An arginine on a target strand gives this site its character: it carries a positive charge, yet its neighbors include a phenylalanine and a cysteine. A binder has to satisfy that charge while also covering greasier ground. The target is a phage head-tail adaptor, from the protein family that helps join a phage's head to its tail; the sequence shown may be one domain of it. The binder is a minibinder of 70 residues.

Target sequence: MNIAAMRVRVTFQVNAVTVDRYGNHKSGWADYFSCWATVGTSSGSESTGVVINPEESLDFTCRYCSELAAVESTKYRIIAAGKTYNITYVNPMGYKHNSLKFNCKLEKSA

Starting binder sequence: SQEEIKEFLLEKLEDAKEMIKQIKDPEVKEELLEILEDYMEMMEQSKDFIQIFDQAMDEIYEILEEYEQQ

Predicted starting complex, target first:
Amino acid sequence: MNIAAMRVRVTFQVNAVTVDRYGNHKSGWADYFSCWATVGTSSGSESTGVVINPEESLDFTCRYCSELAAVESTKYRIIAAGKTYNITYVNPMGYKHNSLKFNCKLEKSA
Amino acid sequence: SQEEIKEFLLEKLEDAKEMIKQIKDPEVKEELLEILEDYMEMMEQSKDFIQIFDQAMDEIYEILEEYEQQ
Repeated sequence: MNIAAMRVRVTFQVNAVTVDRYGNHKSGWADYFSCWATVGTSSGSESTGVVINPEESLDFTCRYCSELAAVESTKYRIIAAGKTYNITYVNPMGYKHNSLKFNCKLEKSA
Repeated sequence: SQEEIKEFLLEKLEDAKEMIKQIKDPEVKEELLEILEDYMEMMEQSKDFIQIFDQAMDEIYEILEEYEQQ
């Protein structure tokens, strides 16, 4: 039994565009799904001379369900530990559809 | 109804939780309780709650088999 896996609470948010009473388009993030995820570092390519900052690139592995399988990088993001992560790739992880892996990059505040 | 089926399956997971609490090995017990609670939370949010229930039982069984083989 391996107990070394790092577990974190994640909330997936979806971008929703609404039209207010004045006809203005408003964009906002709404909570979509919450679960516990296993955190891993995104392995960069082995590049000599490149500094890789693991805190900026994380993978979140979640258990499979159709709601999470519908997540994709353009309309969804992940909130974890007070930080916002942009999804760069969604990996369906293997042949049983038991888990989903989200490759993410930390969103920097403007 | 789907809500009645979901409640029934959640009750079955609560029964499993009580059985897991009787496990003597604290690392195995803690791991199984975390897994079970994570699955129960997912069942509340997902239309796939029957499939999630099956996955929960499969994962719990796999861990118990590994524990018994040691």

The arginine is the target's Arg63. In the starting design, three residues of the binder address it with polar groups: Asp38 and Glu59 through salt bridges, Tyr39 through a hydrogen bond. Asp38 also pairs with the target's Arg7, and the binder's Glu41 pairs with Arg9. Met42 covers the target's Phe33 and Cys65, while the loop from Ser46 to Asp48 meets Ser66 and Glu67.

All structures and binding effects described here are computed predictions, not laboratory findings. Whether any of these designs really binds is unknown. Each step below is compared with the best design so far.

## Step 1: Glu34, Asp48 and Gln70

The mutations are p.Glu34Trp and p.Asp48Val, on helix 2 and the following loop, and p.Gln70Trp at the chain's end. Predicted affinity is essentially unchanged, and the best design so far stays as it is. Trp34 lies more firmly against the target's Arg7 than Glu34 did. Val48 still touches Ser66 but gives up Asp48's hydrogen bonds to it, as a nonpolar side chain must. Residue 70 has no steady target contact either way. Gains and losses may offset each other, but the three mutations can't be separated.

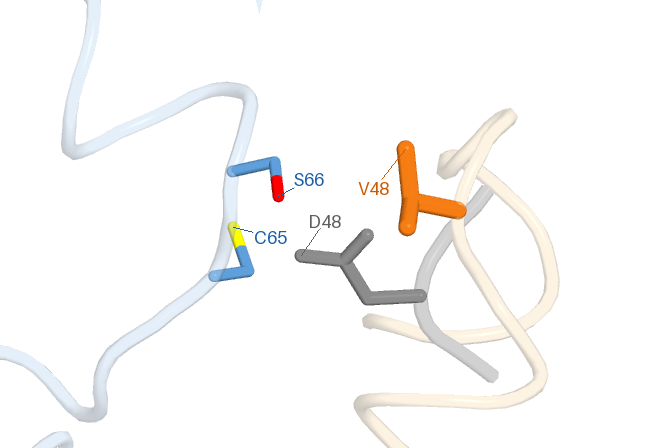
Close-up of p.Asp48Val near the target's Cys65 and Ser66, with the old side chain gray, the new one orange and the target's residues blue. Dashes in these pictures mark polar contacts in a single prediction; some don't hold up in repeat predictions, and the text doesn't count them.

## Step 2: Ser46

The mutation is p.Ser46Asn, in the loop after helix 2. It comes out far behind in the prediction and is not carried forward. Ser46 rests against the target's Cys65 and hydrogen-bonds to Glu67. The model can't place the asparagine variant reliably, so its new contacts can't be read. Asparagine is also polar, so its larger size is the likelier problem.

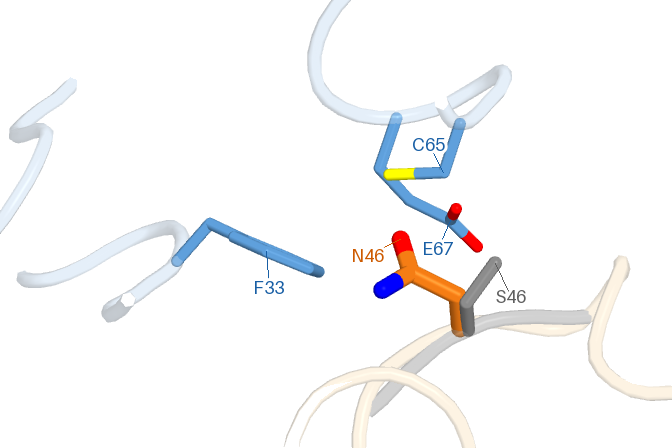
Close-up of p.Ser46Asn, laid onto the earlier design's pose, with the target's Phe33, Cys65 and Glu67.

## Step 3: Glu34

The mutation is p.Glu34Asp, on helix 2. Predicted affinity stays level, so the best design so far is kept. Glu34 makes only slight contact with the target's Arg7, whereas Asp34 forms a salt bridge with it. The opposite charges suit each other, but Asp38 already pairs with Arg7, which may be why a second acid adds little.

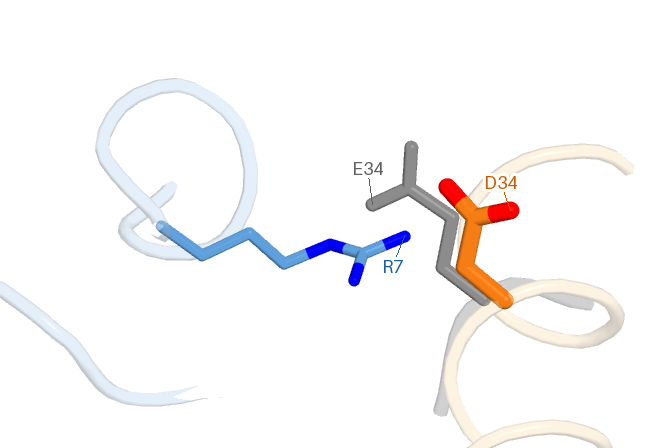
Close-up of p.Glu34Asp beside the target's Arg7.

## Step 4: Asp48

The mutation is p.Asp48Leu, in the loop. Predicted affinity is much lower, and the best design so far is unchanged. Asp48 hydrogen-bonds to both the side chain and the backbone of the target's Ser66, despite sitting near the like-charged Glu67. With leucine, the model offers no dependable pose. Lost polarity may contribute, but valine loses it too and held level in step 1 alongside other mutations, so leucine's extra bulk may also matter.

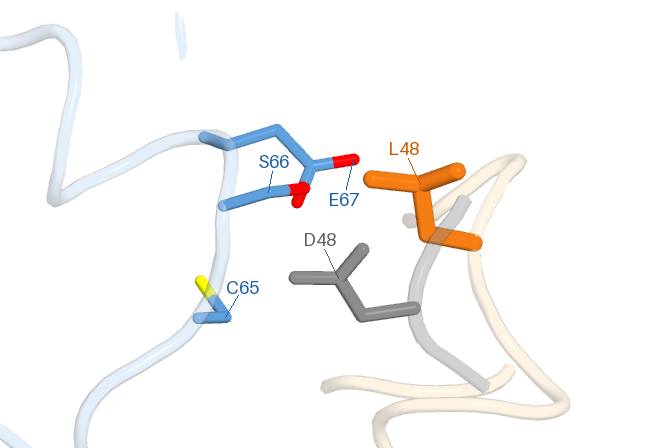
Close-up of p.Asp48Leu with the target's Cys65, Ser66 and Glu67.

## Step 5: Ser46 and Gln70

The mutations are p.Ser46Asp, in the loop, and p.Gln70His, at the chain's end. Together they come out far behind in the prediction, and neither is kept. Ser46 contacts the target's Cys65 and Glu67; Gln70 has no steady target contact. The variant's pose is too uncertain to show what replaces them. Aspartate is larger than serine and would bring a negative charge toward Glu67, a plausible cause, though the pair is not tested separately.

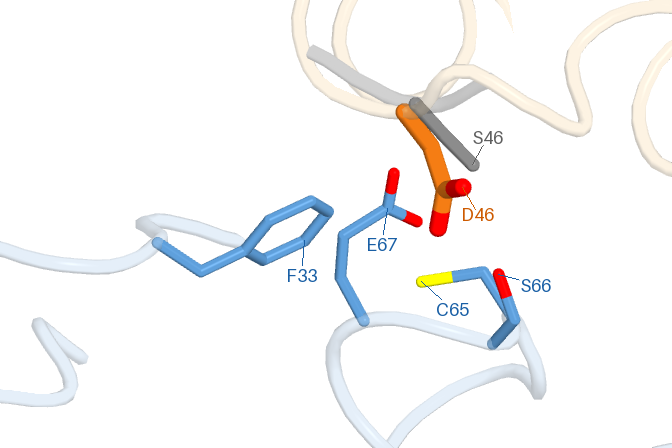
Close-up of p.Ser46Asp, laid onto the earlier design's pose, with the target's Phe33, Cys65, Ser66 and Glu67.

## Step 6: Val28, Glu34 and Glu41

The mutations are p.Val28Ile, p.Glu34Ala and p.Glu41Lys, all on helix 2. Predicted affinity decreases sharply, and the best design so far stands. Val28 has no steady target contact and Glu34 only a slight one with Arg7, but Glu41 holds a salt bridge with the target's Arg9. Lysine would set positive against positive there. That is the likeliest source of trouble, though the mutations arrive together and the variant has no reliable pose.

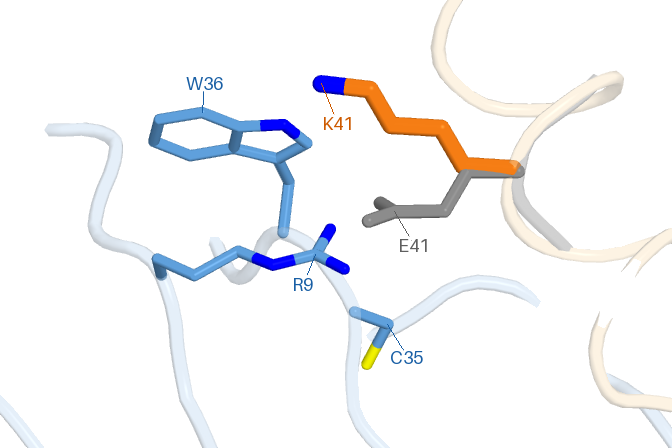
Close-up of p.Glu41Lys with the target's Arg9, Cys35 and Trp36.

## Step 7: Gln45

The mutation is p.Gln45Asn, on helix 2. It comes out behind in the prediction and is set aside. Gln45 lies against the target's Phe33, and its side chain hydrogen-bonds to the backbone of Ser34. Asn45 keeps the first contact and loses the second, probably because its side chain is shorter. Nearby, the binder's Glu41 gains a hydrogen bond to the target's Trp36, while Ser46 trades Cys65 for Phe33.

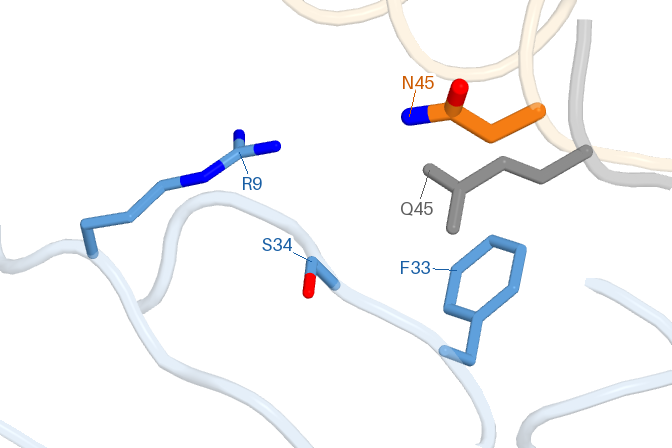
Close-up of p.Gln45Asn with the target's Arg9, Phe33 and Ser34.

## Step 8: Glu31

The mutation is p.Glu31Gln, on helix 2. Predicted affinity barely moves, and the best design so far is retained. Glu31 rests against the target's Met1; Gln31 has no steady contact with the target. Losing this contact costs little in the prediction, which suggests that it contributes little.

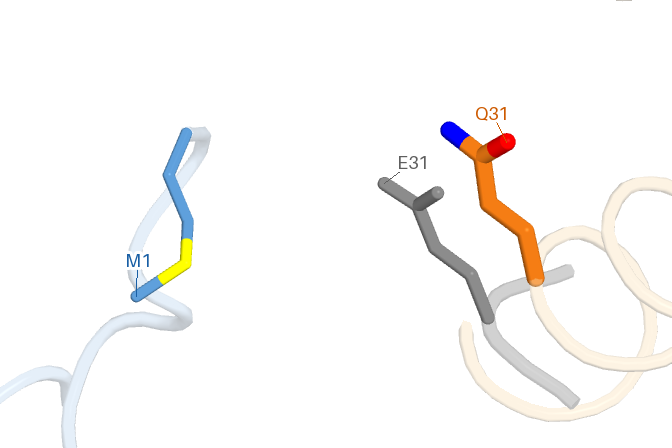
Close-up of p.Glu31Gln near the target's Met1.

## Step 9: Gln55

The mutation is p.Gln55Phe, on helix 3. The prediction places it level with the best design so far, which does not change. Gln55 makes slight contact with the target's Tyr64, His97 and Asn98. Phe55 makes similarly slight contact with Tyr64 and Asn98. The larger aromatic ring finds no firmer hold, consistent with the flat result.

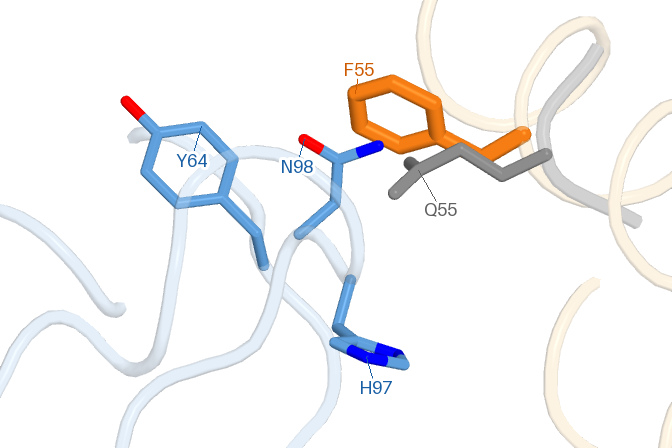
Close-up of p.Gln55Phe with the target's Tyr64, His97 and Asn98.

## Step 10: Glu41 and Gln55

The mutations are p.Glu41Asp, on helix 2, and p.Gln55Asn, on helix 3. Predicted affinity increases, and both are carried forward in the new best design so far. Asp41 preserves the salt bridge with the target's Arg9, as its matching negative charge allows. Asn55 replaces slight contacts with a hydrogen bond to the backbone of His97. Elsewhere, the binder's Ile52 now rests against Cys65, while Ser46 no longer does. The new hydrogen bond may help, but the two mutations are not separated.

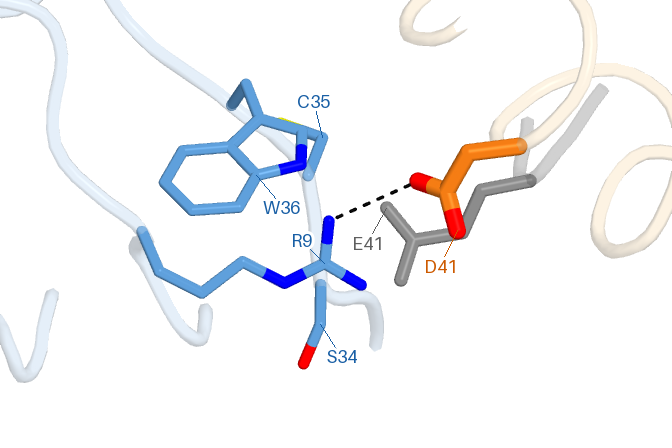
Close-up of p.Glu41Asp with the target's Arg9, Ser34, Cys35 and Trp36.

## Step 11: Ile52

The mutation is p.Ile52Leu, on helix 3. It comes out ahead in the prediction and joins the best design so far. Ile52 lies against the target's Cys65; Leu52 has only light contact with Cys65 and Tyr64. The binder's Met42 gains contact with Cys35, but Asn55 loses its hydrogen bond to His97. Leucine keeps the position nonpolar at the same size, and the contacts alone don't clearly explain the gain.

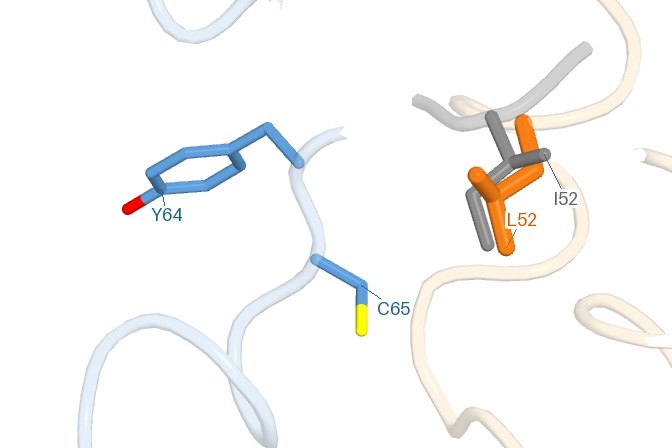
Close-up of p.Ile52Leu with the target's Tyr64 and Cys65.

## Step 12: Glu34 and Gln45

The mutations are p.Glu34Gln and p.Gln45Tyr, both on helix 2. Predicted affinity is lower, so neither is adopted. Gln34 still rests against the target's Arg7, as Glu34 did. Tyr45 still meets Phe33 but loses Gln45's contact and hydrogen bond with Ser34. The binder's Asp38 also loses its salt bridge with Arg63 and its contact with Trp36, although Asp41 gains one with Trp36. The lost polar contacts probably matter, but the step doesn't show which mutation is responsible.

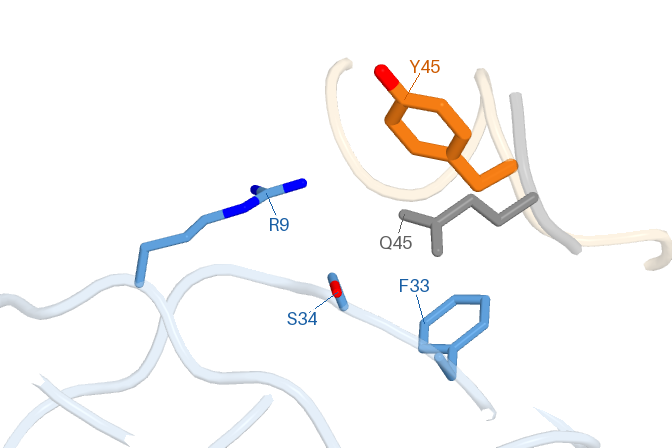
Close-up of p.Gln45Tyr with the target's Arg9, Phe33 and Ser34.

## Step 13: Ile5, Ile50 and Ile60

The mutations are p.Ile5Met on helix 1, with p.Ile50Val and p.Ile60Val on helix 3. Predicted affinity is higher, and all three enter the best design so far. None of these positions has a steady target contact before or after. The interface therefore offers no explanation, and credit can't be divided among them.

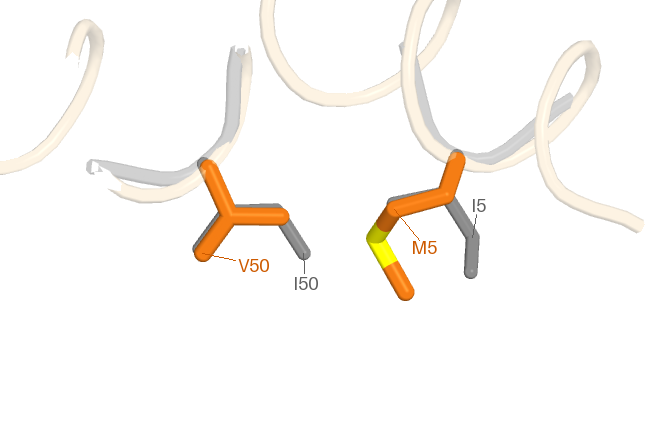
Close-up of p.Ile5Met and p.Ile50Val, with no target residue close enough to be drawn.

## Step 14: Asp48 and Glu59

The mutations are p.Asp48Pro, in the loop, and p.Glu59Asp, on helix 3. The pair falls far behind in the prediction and is dropped. Asp48 hydrogen-bonds to the target's Ser66, and Glu59 forms a salt bridge with Arg63. The variant has no pose firm enough to read. Proline's side chain can't replace Asp48's hydrogen bonds, while aspartate keeps Glu59's charge on a shorter side chain. Either change could hurt, and the step can't tell them apart.

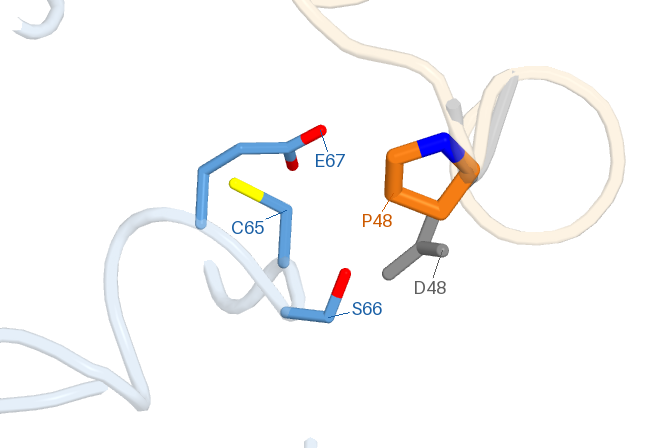
Close-up of p.Asp48Pro, laid onto the earlier design's pose, with the target's Cys65, Ser66 and Glu67.

## Step 15: Asp41, Lys47 and Leu52

The mutations are p.Asp41Glu on helix 2, p.Lys47Phe in the loop and p.Leu52Glu on helix 3. Predicted affinity drops severely, and the best design so far remains in place. Asp41 pairs with the target's Arg9, Lys47 hydrogen-bonds to Glu67 through its own backbone, and Leu52 rests against Cys65. The variant's contacts can't be trusted. A charged Glu52 seems poorly suited to a spot held by nonpolar side chains, but no mutation is tested alone.

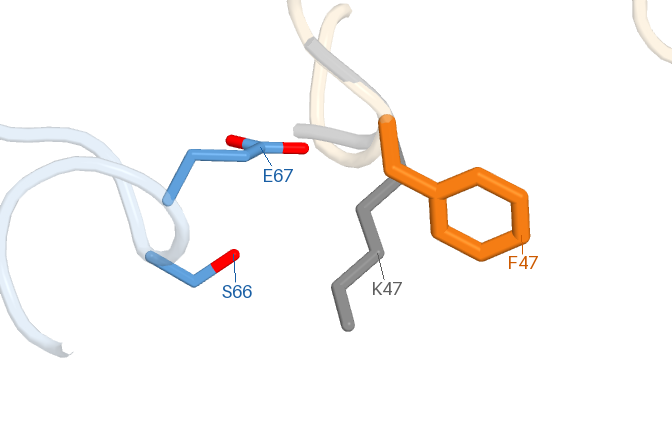
Close-up of p.Lys47Phe, laid onto the earlier design's pose, with the target's Ser66 and Glu67.

## Step 16: Ile35

The mutation is p.Ile35Val, on helix 2. Predicted affinity holds steady, and the mutation is not carried forward. Both isoleucine and the slightly smaller valine make only slight contact with the target's Arg63, which fits the lack of change.

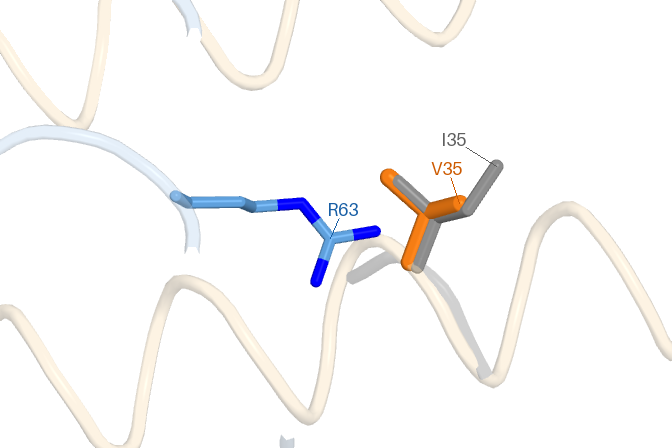
Close-up of p.Ile35Val near the target's Arg63.

## The overall best

The best design overall is the one from step 13. It combines p.Glu41Asp, p.Gln55Asn, p.Ile52Leu, p.Ile5Met, p.Ile50Val and p.Ile60Val, and its predicted affinity is much higher than the starting design's.

Final binder sequence: SQEEMKEFLLEKLEDAKEMIKQIKDPEVKEELLEILEDYMDMMEQSKDFVQLFDNAMDEVYEILEEYEQQ

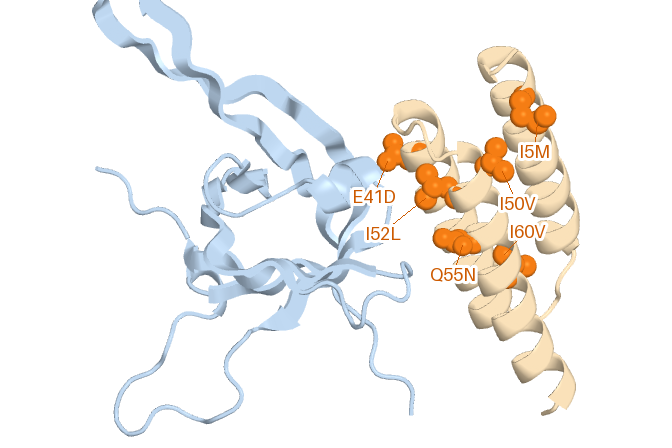
The whole final complex, with the target pale blue, the binder pale orange and the side chains that differ from the start shown as orange spheres.

## What this target wants from a binder

The predictions favor acids facing the target's arginines. Asp38 and Glu59 pair with Arg63, and Asp38 also reaches Arg7; Asp38 itself is never varied. At position 41, an acid answers Arg9, and the only lysine tried there belongs to a group that does far worse. Position 34 is more forgiving: aspartate alone holds level.

Around those charges, the predictions favor close polar fits. Gln45 suits its place, since asparagine alone does worse and tyrosine does worse in company; both lose the hydrogen bond to Ser34's backbone. Ser46 is best left small: asparagine alone does far worse, as does aspartate alongside another mutation. Asp48 is the safest choice beside Ser66, with leucine alone far worse, proline far worse in a pair, and valine level only within a group.

Nonpolar side chains suit positions 42 and 52, near Cys65. Leucine at 52 is favored over isoleucine, while glutamate appears only in a group that fails badly in the prediction. Asn55 arrives with a gain it shares with Asp41, so its own value is unsettled. Finally, the gain from three mutations away from the target is a reminder that contacts don't explain every predicted improvement.